Designing a minibinder against holo-[acyl-carrier-protein] synthase

The starting design is a 68-residue minibinder with two strands and two helices, set against holo-[acyl-carrier-protein] synthase from Chloroherpeton thalassium. Its strands pair with the target's first strand, while its second helix lies across the target's sheet. All structures and outcomes described here are model predictions, not experimental results.

Target sequence: MQVGIDIIEISRIKRAYERYNRLFLKRILTESEIEWCLNKPRPFESVAVRFACKEAFAKAMGTGISGELSWQSIEILNDKEGKPTLFLKQPFNGLKSEQVKLSLSHTHEYAVAVVIIEPDK

Starting binder: SREIRVPKRVLDKDSEFTIESDGEGEAEQIREKVVQFMRERLPDRLSEAKIEELRALLLATLEHVFAQ

Computed backbone of the complex, before any changes:
């Protein structure tokens, strides 16, 4: 199994948004993720955990976010129970969504993501 | 035409690892690696209290993944 972790200061997300507005969000999120995050009471926490999650996922894959793995090819949306789930919008290295487990947490200052990629059965 | 910069993370590169899937001790191995990363990778500018807060948060986040 492969594990990736990431931590980001939420203030860095907030400053990037203050500087670039929605252009920053479009750089790191899908349109569906932007709608989700901006409808939350504390949108920058929601942005920050998704940023951290995409970074943690890329670390677990061993590739970074480049080439075939773009920020927009990774989508984290919540189901009706509020559980975050990672979707690949394009196939990547034969990975199945069921192999990816994640958890996202934050304080007022930090967002944390843990991604575990289990072997294909 | 100006490139929008992605924010720098608190954890640098090399915050990933592989655990051999033998069915035993995986969770403990992951916890040990996380504690090691917190010791080695967190910026020196963070106070001890902040480091402890992040360790607790990261370990709690990890336990939530294991519960799935």
């Amino acid at each position: 199994m492969q594990v990736g972790i990431d931590i980001i200061e939420i203030s860095r997300i907030k400053r990037a948004y203050e500087r670039y507005n929605r252009l920053f969000l479009k750089r790191i999120l899908t349109e569906s993720e932007i709608e989700w995050c901006l409808n939350k009471p504390r949108p920058f926490e929601s942005v920050a955990v998704r940023f951290a999650c995409k970074e943690a996922f890329a670390k677990a894959m061993g590739t970074g976010i480049s080439g075939e793995l773009s920020w927009q090819s990774i989508e984290i949306l919540n189901d009706k129970e509020g559980k975050p789930t990672l979707f690949l919008k394009q196939p990547f290295n034969g990975l199945k969504s069921e192999q990816v487990k994640l958890s996202l947490s934050h304080t007022h200052e930090y967002a944390v993501a843990v991604v575990i990629i289990e072997p294909d059965k | 035409s100006r490139e929008i910069r992605v924010p720098k993370r608190v954890l640098d590169k090399d915050s990933e690892f592989t655990i051999e899937s033998d069915g035993e001790g995986e969770a403990e191995q992951i916890r040990e690696k996380v504690v090691q990363f917190m010791r080695e990778r967190l910026p020196d500018r963070l106070s001890e209290a902040k480091i402890e807060e992040l360790r607790a948060l990261l370990l709690a986040t990890l336990e939530h993944v294991f519960a799935q």

Binder Val10, Ser15, Phe17 and Ile19 form backbone hydrogen bonds with target Ile7, Ile5, Val3 and Met1, respectively. Along the binder's second helix, Leu54, Leu57, Leu58, Thr61 and Val65 cover a largely hydrophobic surface that includes target Tyr110, Val112, Val114 and Ile116. Each variant is made from and compared with the reference, the best design so far, and replacements always refer to the binder.

Lys50Glu is predicted to bind much more weakly. The original lysine, on the second helix, forms a salt bridge with target Glu109 and rests against Tyr110. The variant cannot be placed reliably, so its contacts are unknown, but repulsion between the two glutamates is a plausible cause.

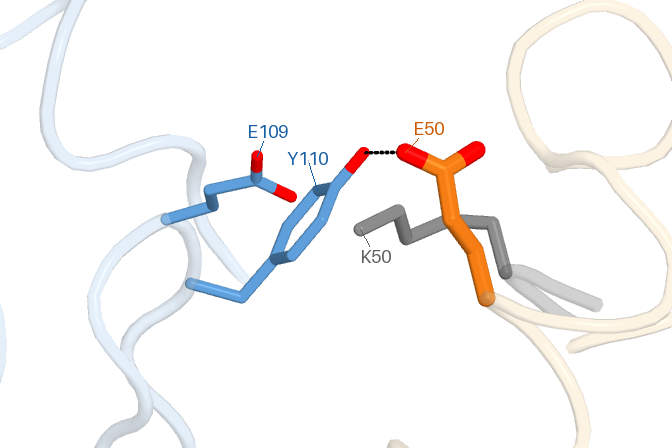
Lys50Glu beside target Glu109 and Tyr110, with the old side chain in gray, the new one in orange and target residues in blue. These views use one predicted model apiece and draw its polar contacts as dashes; the text goes by what most predictions agree on, which may be fewer bonds.

Ser15Phe + Lys50Asp + His64Arg is predicted to be deleterious. In the reference, Ser15 hydrogen-bonds to target Ile5 and Lys59, Lys50 pairs with target Glu109, and His64 hydrogen-bonds to target Ser103. No dependable binding arrangement emerges for the variant. Charge reversal at position 50 is again a suspect, though it cannot be separated from the other replacements.

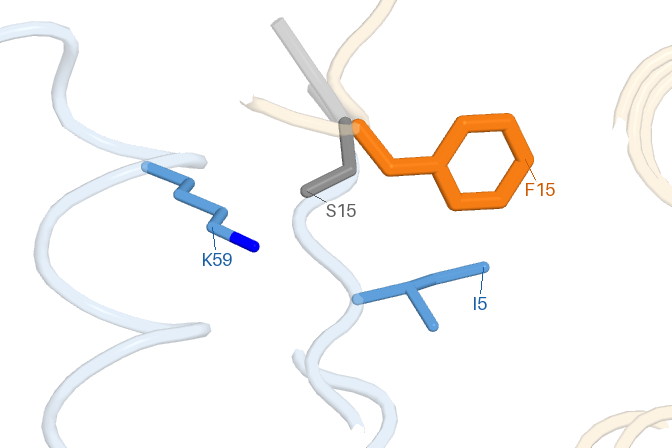
Ser15Phe with target Ile5 and Lys59.

With Arg9Trp, predicted binding is much weaker. This first-strand arginine forms a salt bridge with target Glu55 and touches Asp6 and Lys59. A bulky, uncharged ring probably suits that charged patch poorly, although the variant's placement is too uncertain to confirm this.

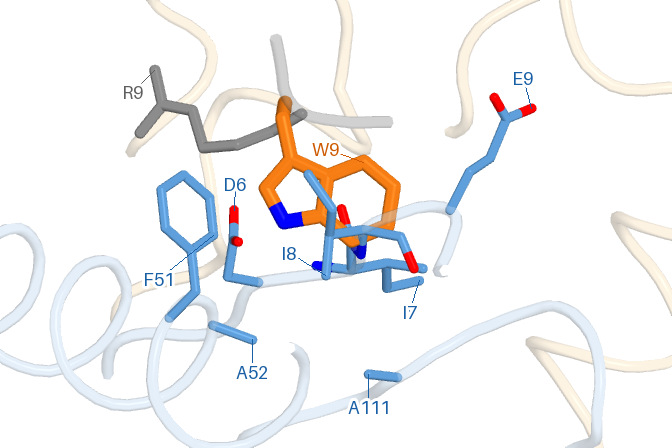
Arg9Trp laid onto the reference pose, near target Asp6, Ile7, Glu9 and Phe51.

Phe17Val + Ile19Val + Gln68Asp is predicted to be strongly deleterious. Binder Phe17 and Ile19 pair the second strand with target Val3 and Met1, while the terminal Gln68 hydrogen-bonds to the backbone of target Leu102. Shorter side chains may loosen both regions, but without a trustworthy model of the complex the cause stays open.

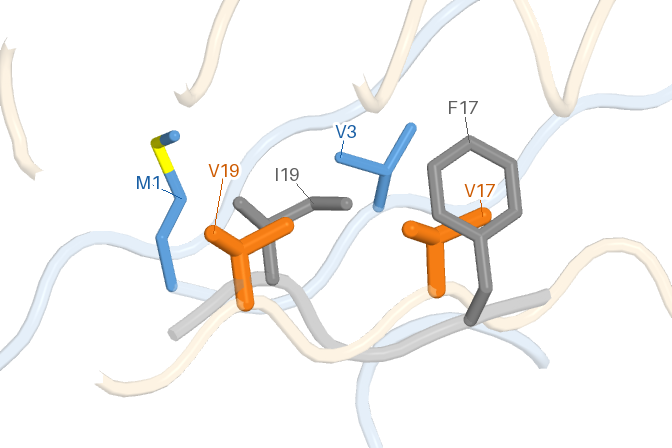
Phe17Val and Ile19Val with target Met1 and Val3.

For Leu11His + Leu57Trp + Gln68Trp, the prediction is much weaker binding. Leu11, in a loop, originally touches target Ile5 and Ile7, Leu57 lies over target Ser105 to Thr107 and Val112, and Gln68 reaches target Leu102. The new contacts are uncertain. A polar histidine among isoleucines could be costly, as could either large tryptophan.

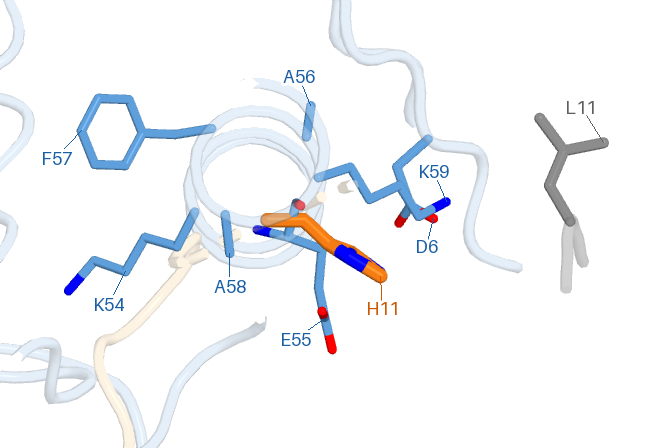
Leu11His laid onto the reference pose, near target Asp6, Glu55 and Lys59.

Phe17Leu is predicted to bind more weakly. Phenylalanine contacts target Val3 and pairs with its backbone, whereas leucine touches target Ile5 instead. Binder Ile19 gains contact with target Val3 but loses its backbone bond to Met1, and binder Ser15 loses a hydrogen bond to target Ile5. The ring may therefore help keep the second strand aligned.

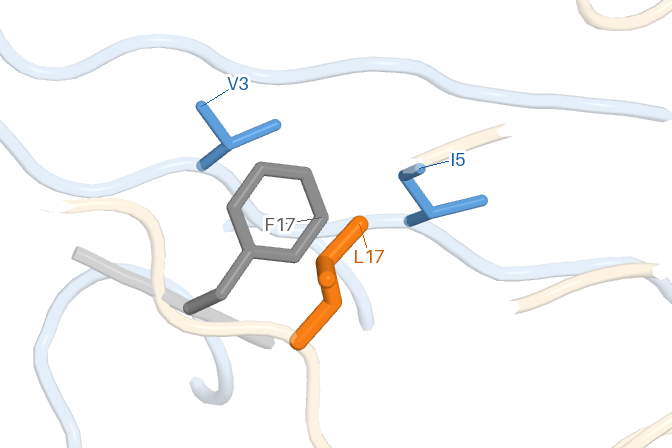
Phe17Leu with target Val3 and Ile5.

His64Asp is predicted to be beneficial and becomes the reference. Near the end of the second helix, aspartate keeps the hydrogen bond that histidine makes to target Ser103. Elsewhere, binder Arg9, Leu11 and Glu53 gain contacts with target Phe51, Lys59 and Thr107, respectively. A compact hydrogen-bond acceptor may suit the serine, but the unchanged local contacts do not explain the gain.

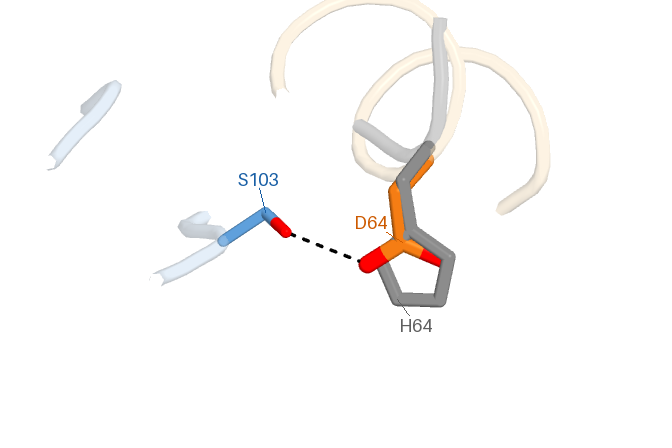
His64Asp with target Ser103.

Leu58Met is predicted to bind more tightly and is carried forward. Leucine touches target Ile5 and Val112, and the longer, flexible methionine also reaches Ile7. Binder Val34 and Leu62 pick up target Ile5 and Val114, although Leu11 loses its hydrogen bond to target Lys59. Fuller hydrophobic packing in this pose is the likely benefit.

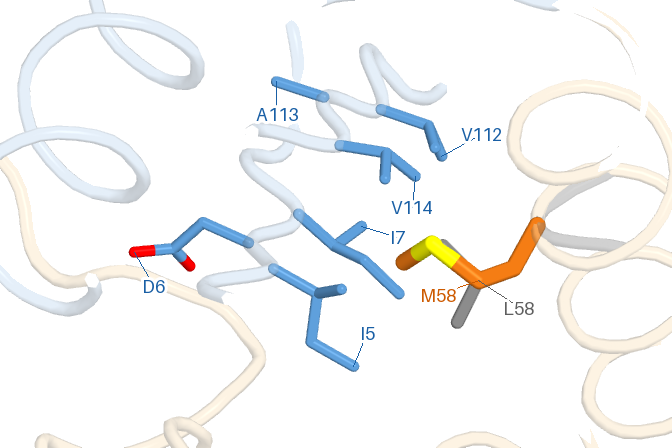
Leu58Met with target Ile5, Ile7, Val112 and Val114.

Lys8Val is predicted to bind much more tightly, giving a new reference. The first-strand lysine only grazes target Ile8 and Arg12, but valine settles against target Ile5, and the binder shifts position. Binder Val6 now meets target Val3 and Ile5, Pro7 forms a backbone bond with target Ile5, and Ile4 leaves target Tyr20, Leu23 and Phe24. Valine is hydrophobic and favors strand conformations, so it plausibly promotes this new pairing along the target's first strand.

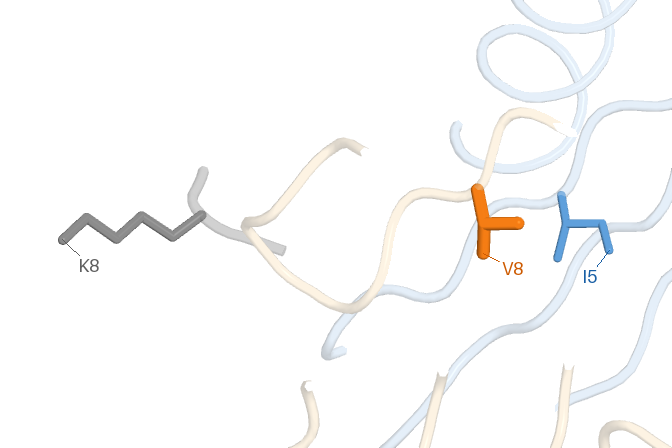
Lys8Val with target Ile5, the old binder laid onto the new pose.

Pro7Arg is predicted to be neutral, and the reference stays. Arginine retains proline's contacts with target Ile5 and Lys59, adding hydrogen bonds to target Gln2 and the backbones of Val3 and Lys59. Losses elsewhere, including binder Val6 against target Ile5, may offset these gains.

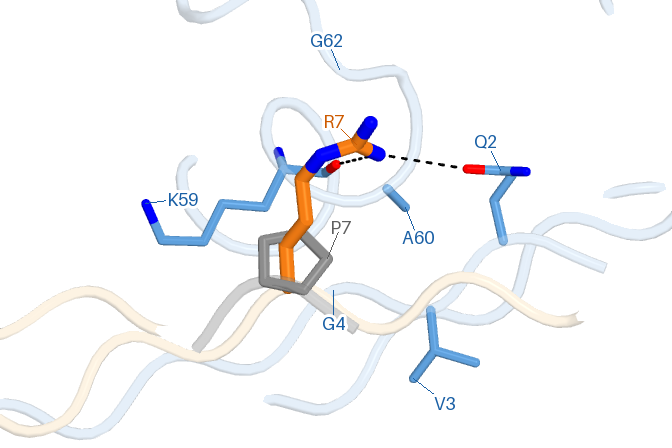
Pro7Arg with target Gln2, Val3, Lys59 and Gly62.

Pro7Arg + Glu52Arg + Met58Leu is predicted to bind more tightly, and all three replacements are kept. Arg7 makes the bonds just described and also touches target Gly62, while binder Arg5 pairs with the backbones of target Met1 and Val3. Position 52 has no lasting target contact before or after, and the restored Leu58 keeps target Ile5 but gives up Ile7 and Val112. Since Pro7Arg alone is predicted to be neutral, the other replacements seem to matter, but the contacts do not reveal how.

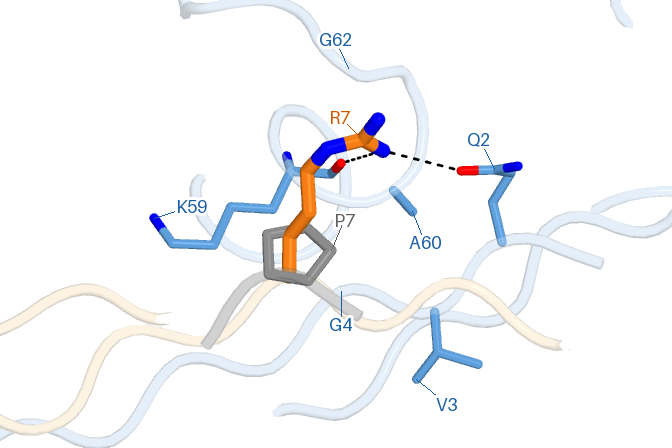
Pro7Arg in the combined variant, with target Gln2, Val3, Lys59 and Gly62.

Much weaker binding is predicted for Val6Phe + Thr61Phe + Asp64His. Phe6 keeps target Val3 but loses Ile5. Phe61 spreads over more of the sheet yet cannot make threonine's hydrogen bond to target Ser105, and His64 no longer holds target Ser103. The rings may be too bulky for a close fit, though no single replacement can be blamed.

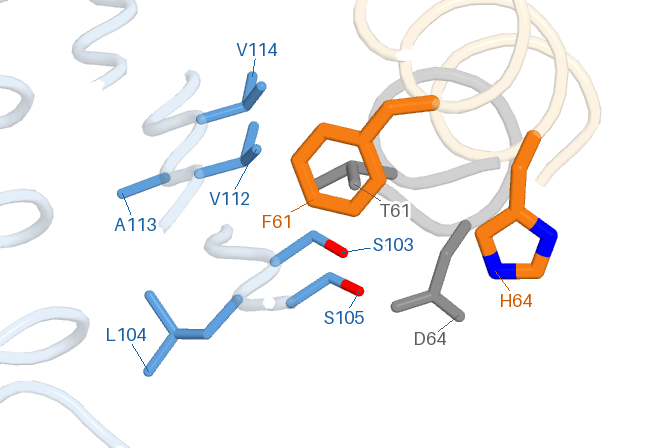
Thr61Phe and Asp64His with target Ser103, Ser105, Val112 and Val114.

Leu58Lys is predicted to be strongly deleterious. Leucine sits against target Ile5, whereas lysine merely brushes Ile7, and binder Val6 also loses its hold on target Ile5. A site that accommodates leucine and methionine probably penalizes a charge among its hydrophobic side chains.

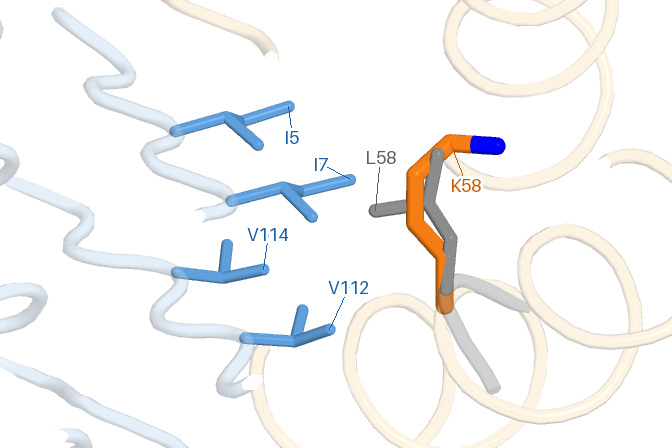
Leu58Lys with target Ile5, Ile7, Val112 and Val114.

Arg7Asn leaves predicted binding about the same and is not adopted. The hydrogen bonds to target Gln2 and Lys59 disappear, while backbone pairing with target Val3 and Ile5 survives. This suggests that the backbone does most of the work here.

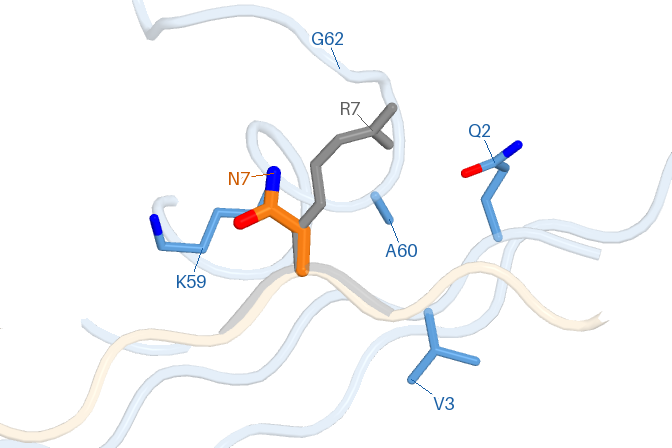
Arg7Asn with target Gln2, Val3 and Lys59.

Lys50Arg is predicted to be neutral, so lysine stays. Arginine preserves the salt bridge to target Glu109, consistent with positive charge mattering more than the exact side chain.

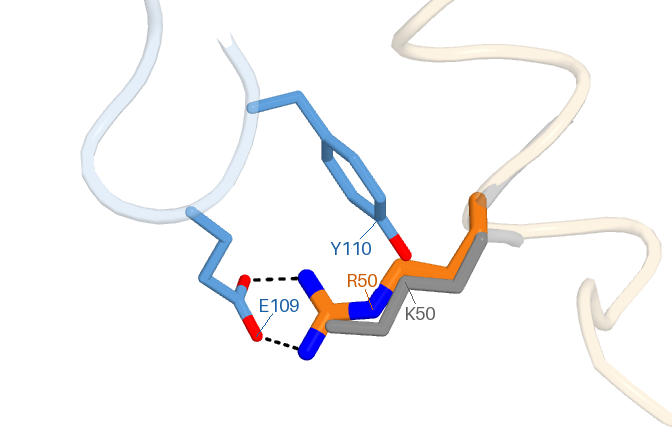
Lys50Arg with target Glu109 and Tyr110.

Arg7Phe is predicted to bind about as tightly as the reference and is set aside. Phenylalanine lacks arginine's side-chain hydrogen bonds, but it still leans on target Lys59 and pairs with Val3 and Ile5, which appears sufficient.

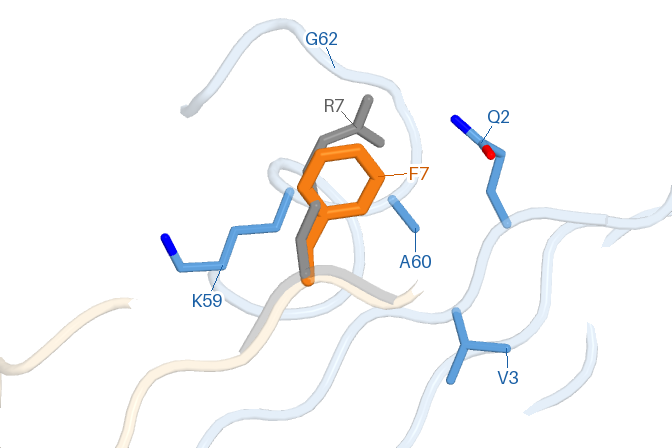
Arg7Phe with target Gln2, Val3 and Lys59.

Arg7Val + Lys50Leu + Leu62Met is predicted to bind much more weakly. Val7 keeps the backbone pairing, but Leu50 trades the salt bridge with target Glu109 for contacts with Ile7, Thr107 and Tyr110. Position 62 moves from target Val114 to Met1 and Ile116, and the binder shifts. The lost charge is a reasonable suspect given the other variants at position 50, though it is not isolated here.

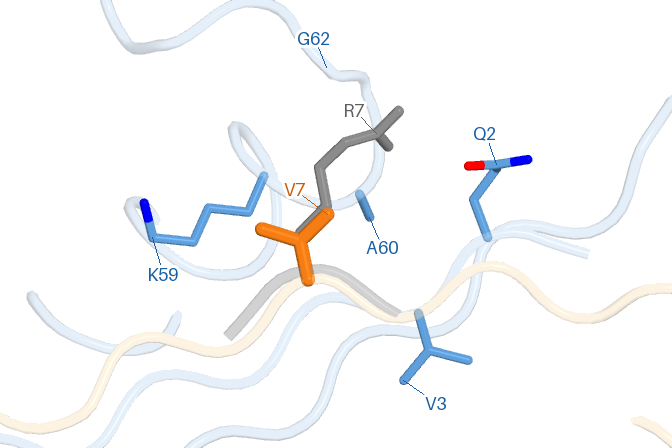
Arg7Val with target Gln2, Val3 and Lys59.

The predicted effect of Arg7Met is neutral, and arginine remains. Methionine drops the hydrogen bonds to target Gln2 and Lys59 while still touching Lys59 and pairing with Val3 and Ile5. Once more, the side chain seems to matter little.

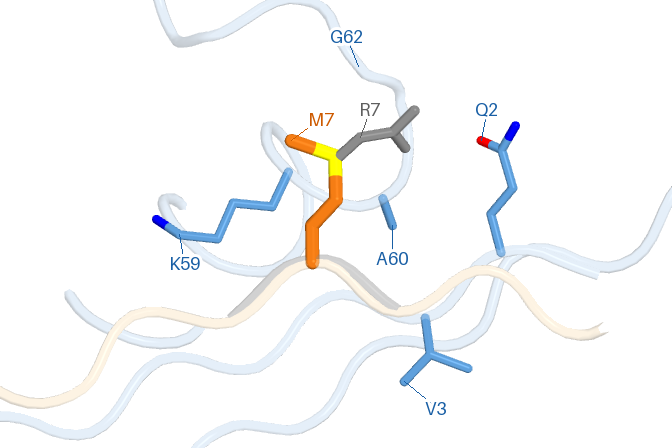
Arg7Met with target Gln2, Val3 and Lys59.

Glu32Arg + Arg45Leu + Leu57Lys is predicted to be neutral and is not retained. Position 32, on the first helix, makes no consistent target contact in either form. Leu45 gives up a salt bridge to target Glu9, and Lys57 stays over target Ser105, His106 and Thr107 but loses Val112. Those polar neighbors may make lysine more tolerable here than at position 58, although opposing effects could also cancel.

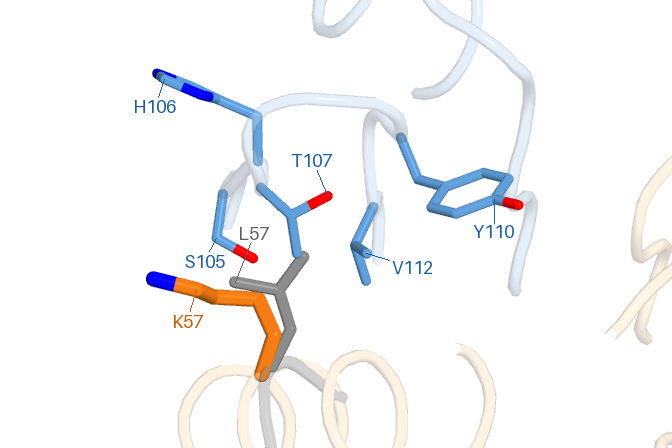
Leu57Lys with target Ser105, His106, Thr107 and Val112.

The best design overall carries Pro7Arg + Lys8Val + Glu52Arg + His64Asp, with position 58 back at leucine. It is predicted to bind much more tightly than the start, and its interface is modelled with confidence.

Final binder: SREIRVRVRVLDKDSEFTIESDGEGEAEQIREKVVQFMRERLPDRLSEAKIRELRALLLATLEDVFAQ

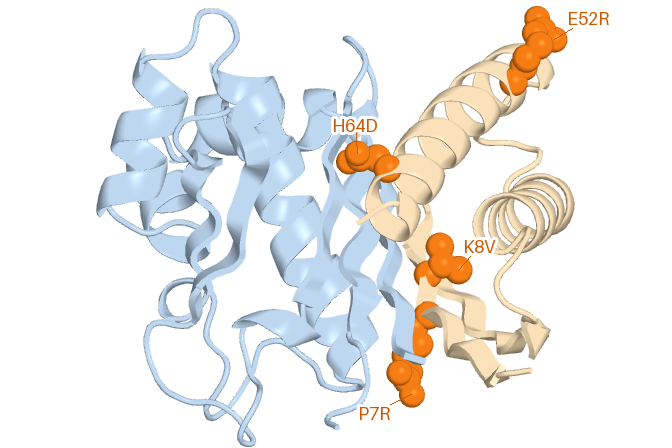
The final complex, with the target in pale blue, the binder in pale orange and side chains that differ from the start as orange spheres.

For this target, the predictions favor a binder strand that pairs with the backbone from target Met1 to Ile7, here through binder positions 5, 7, 9 and 11. Valines at binder positions 6 and 8 cover target Val3 and Ile5, with Val8 giving the largest predicted gain from one replacement. Position 7 accepts charged, polar and hydrophobic side chains alike.

On the binder's second helix, the predictions favor a positive charge at 50 facing target Glu109, leucine or methionine at 58 against target Ile5, and aspartate at 64 beside target Ser103. A small hydrogen-bonding residue at 61, facing target Ser105, also looks useful, though that evidence comes from a combined variant. They argue against an acid at 50, lysine at 58 and, at least in the starting pose, tryptophan at 9 or a smaller side chain at 17. Large aromatic rings between the helix and the target's sheet deserve caution too, since the combinations that put them there are predicted to bind much more weakly.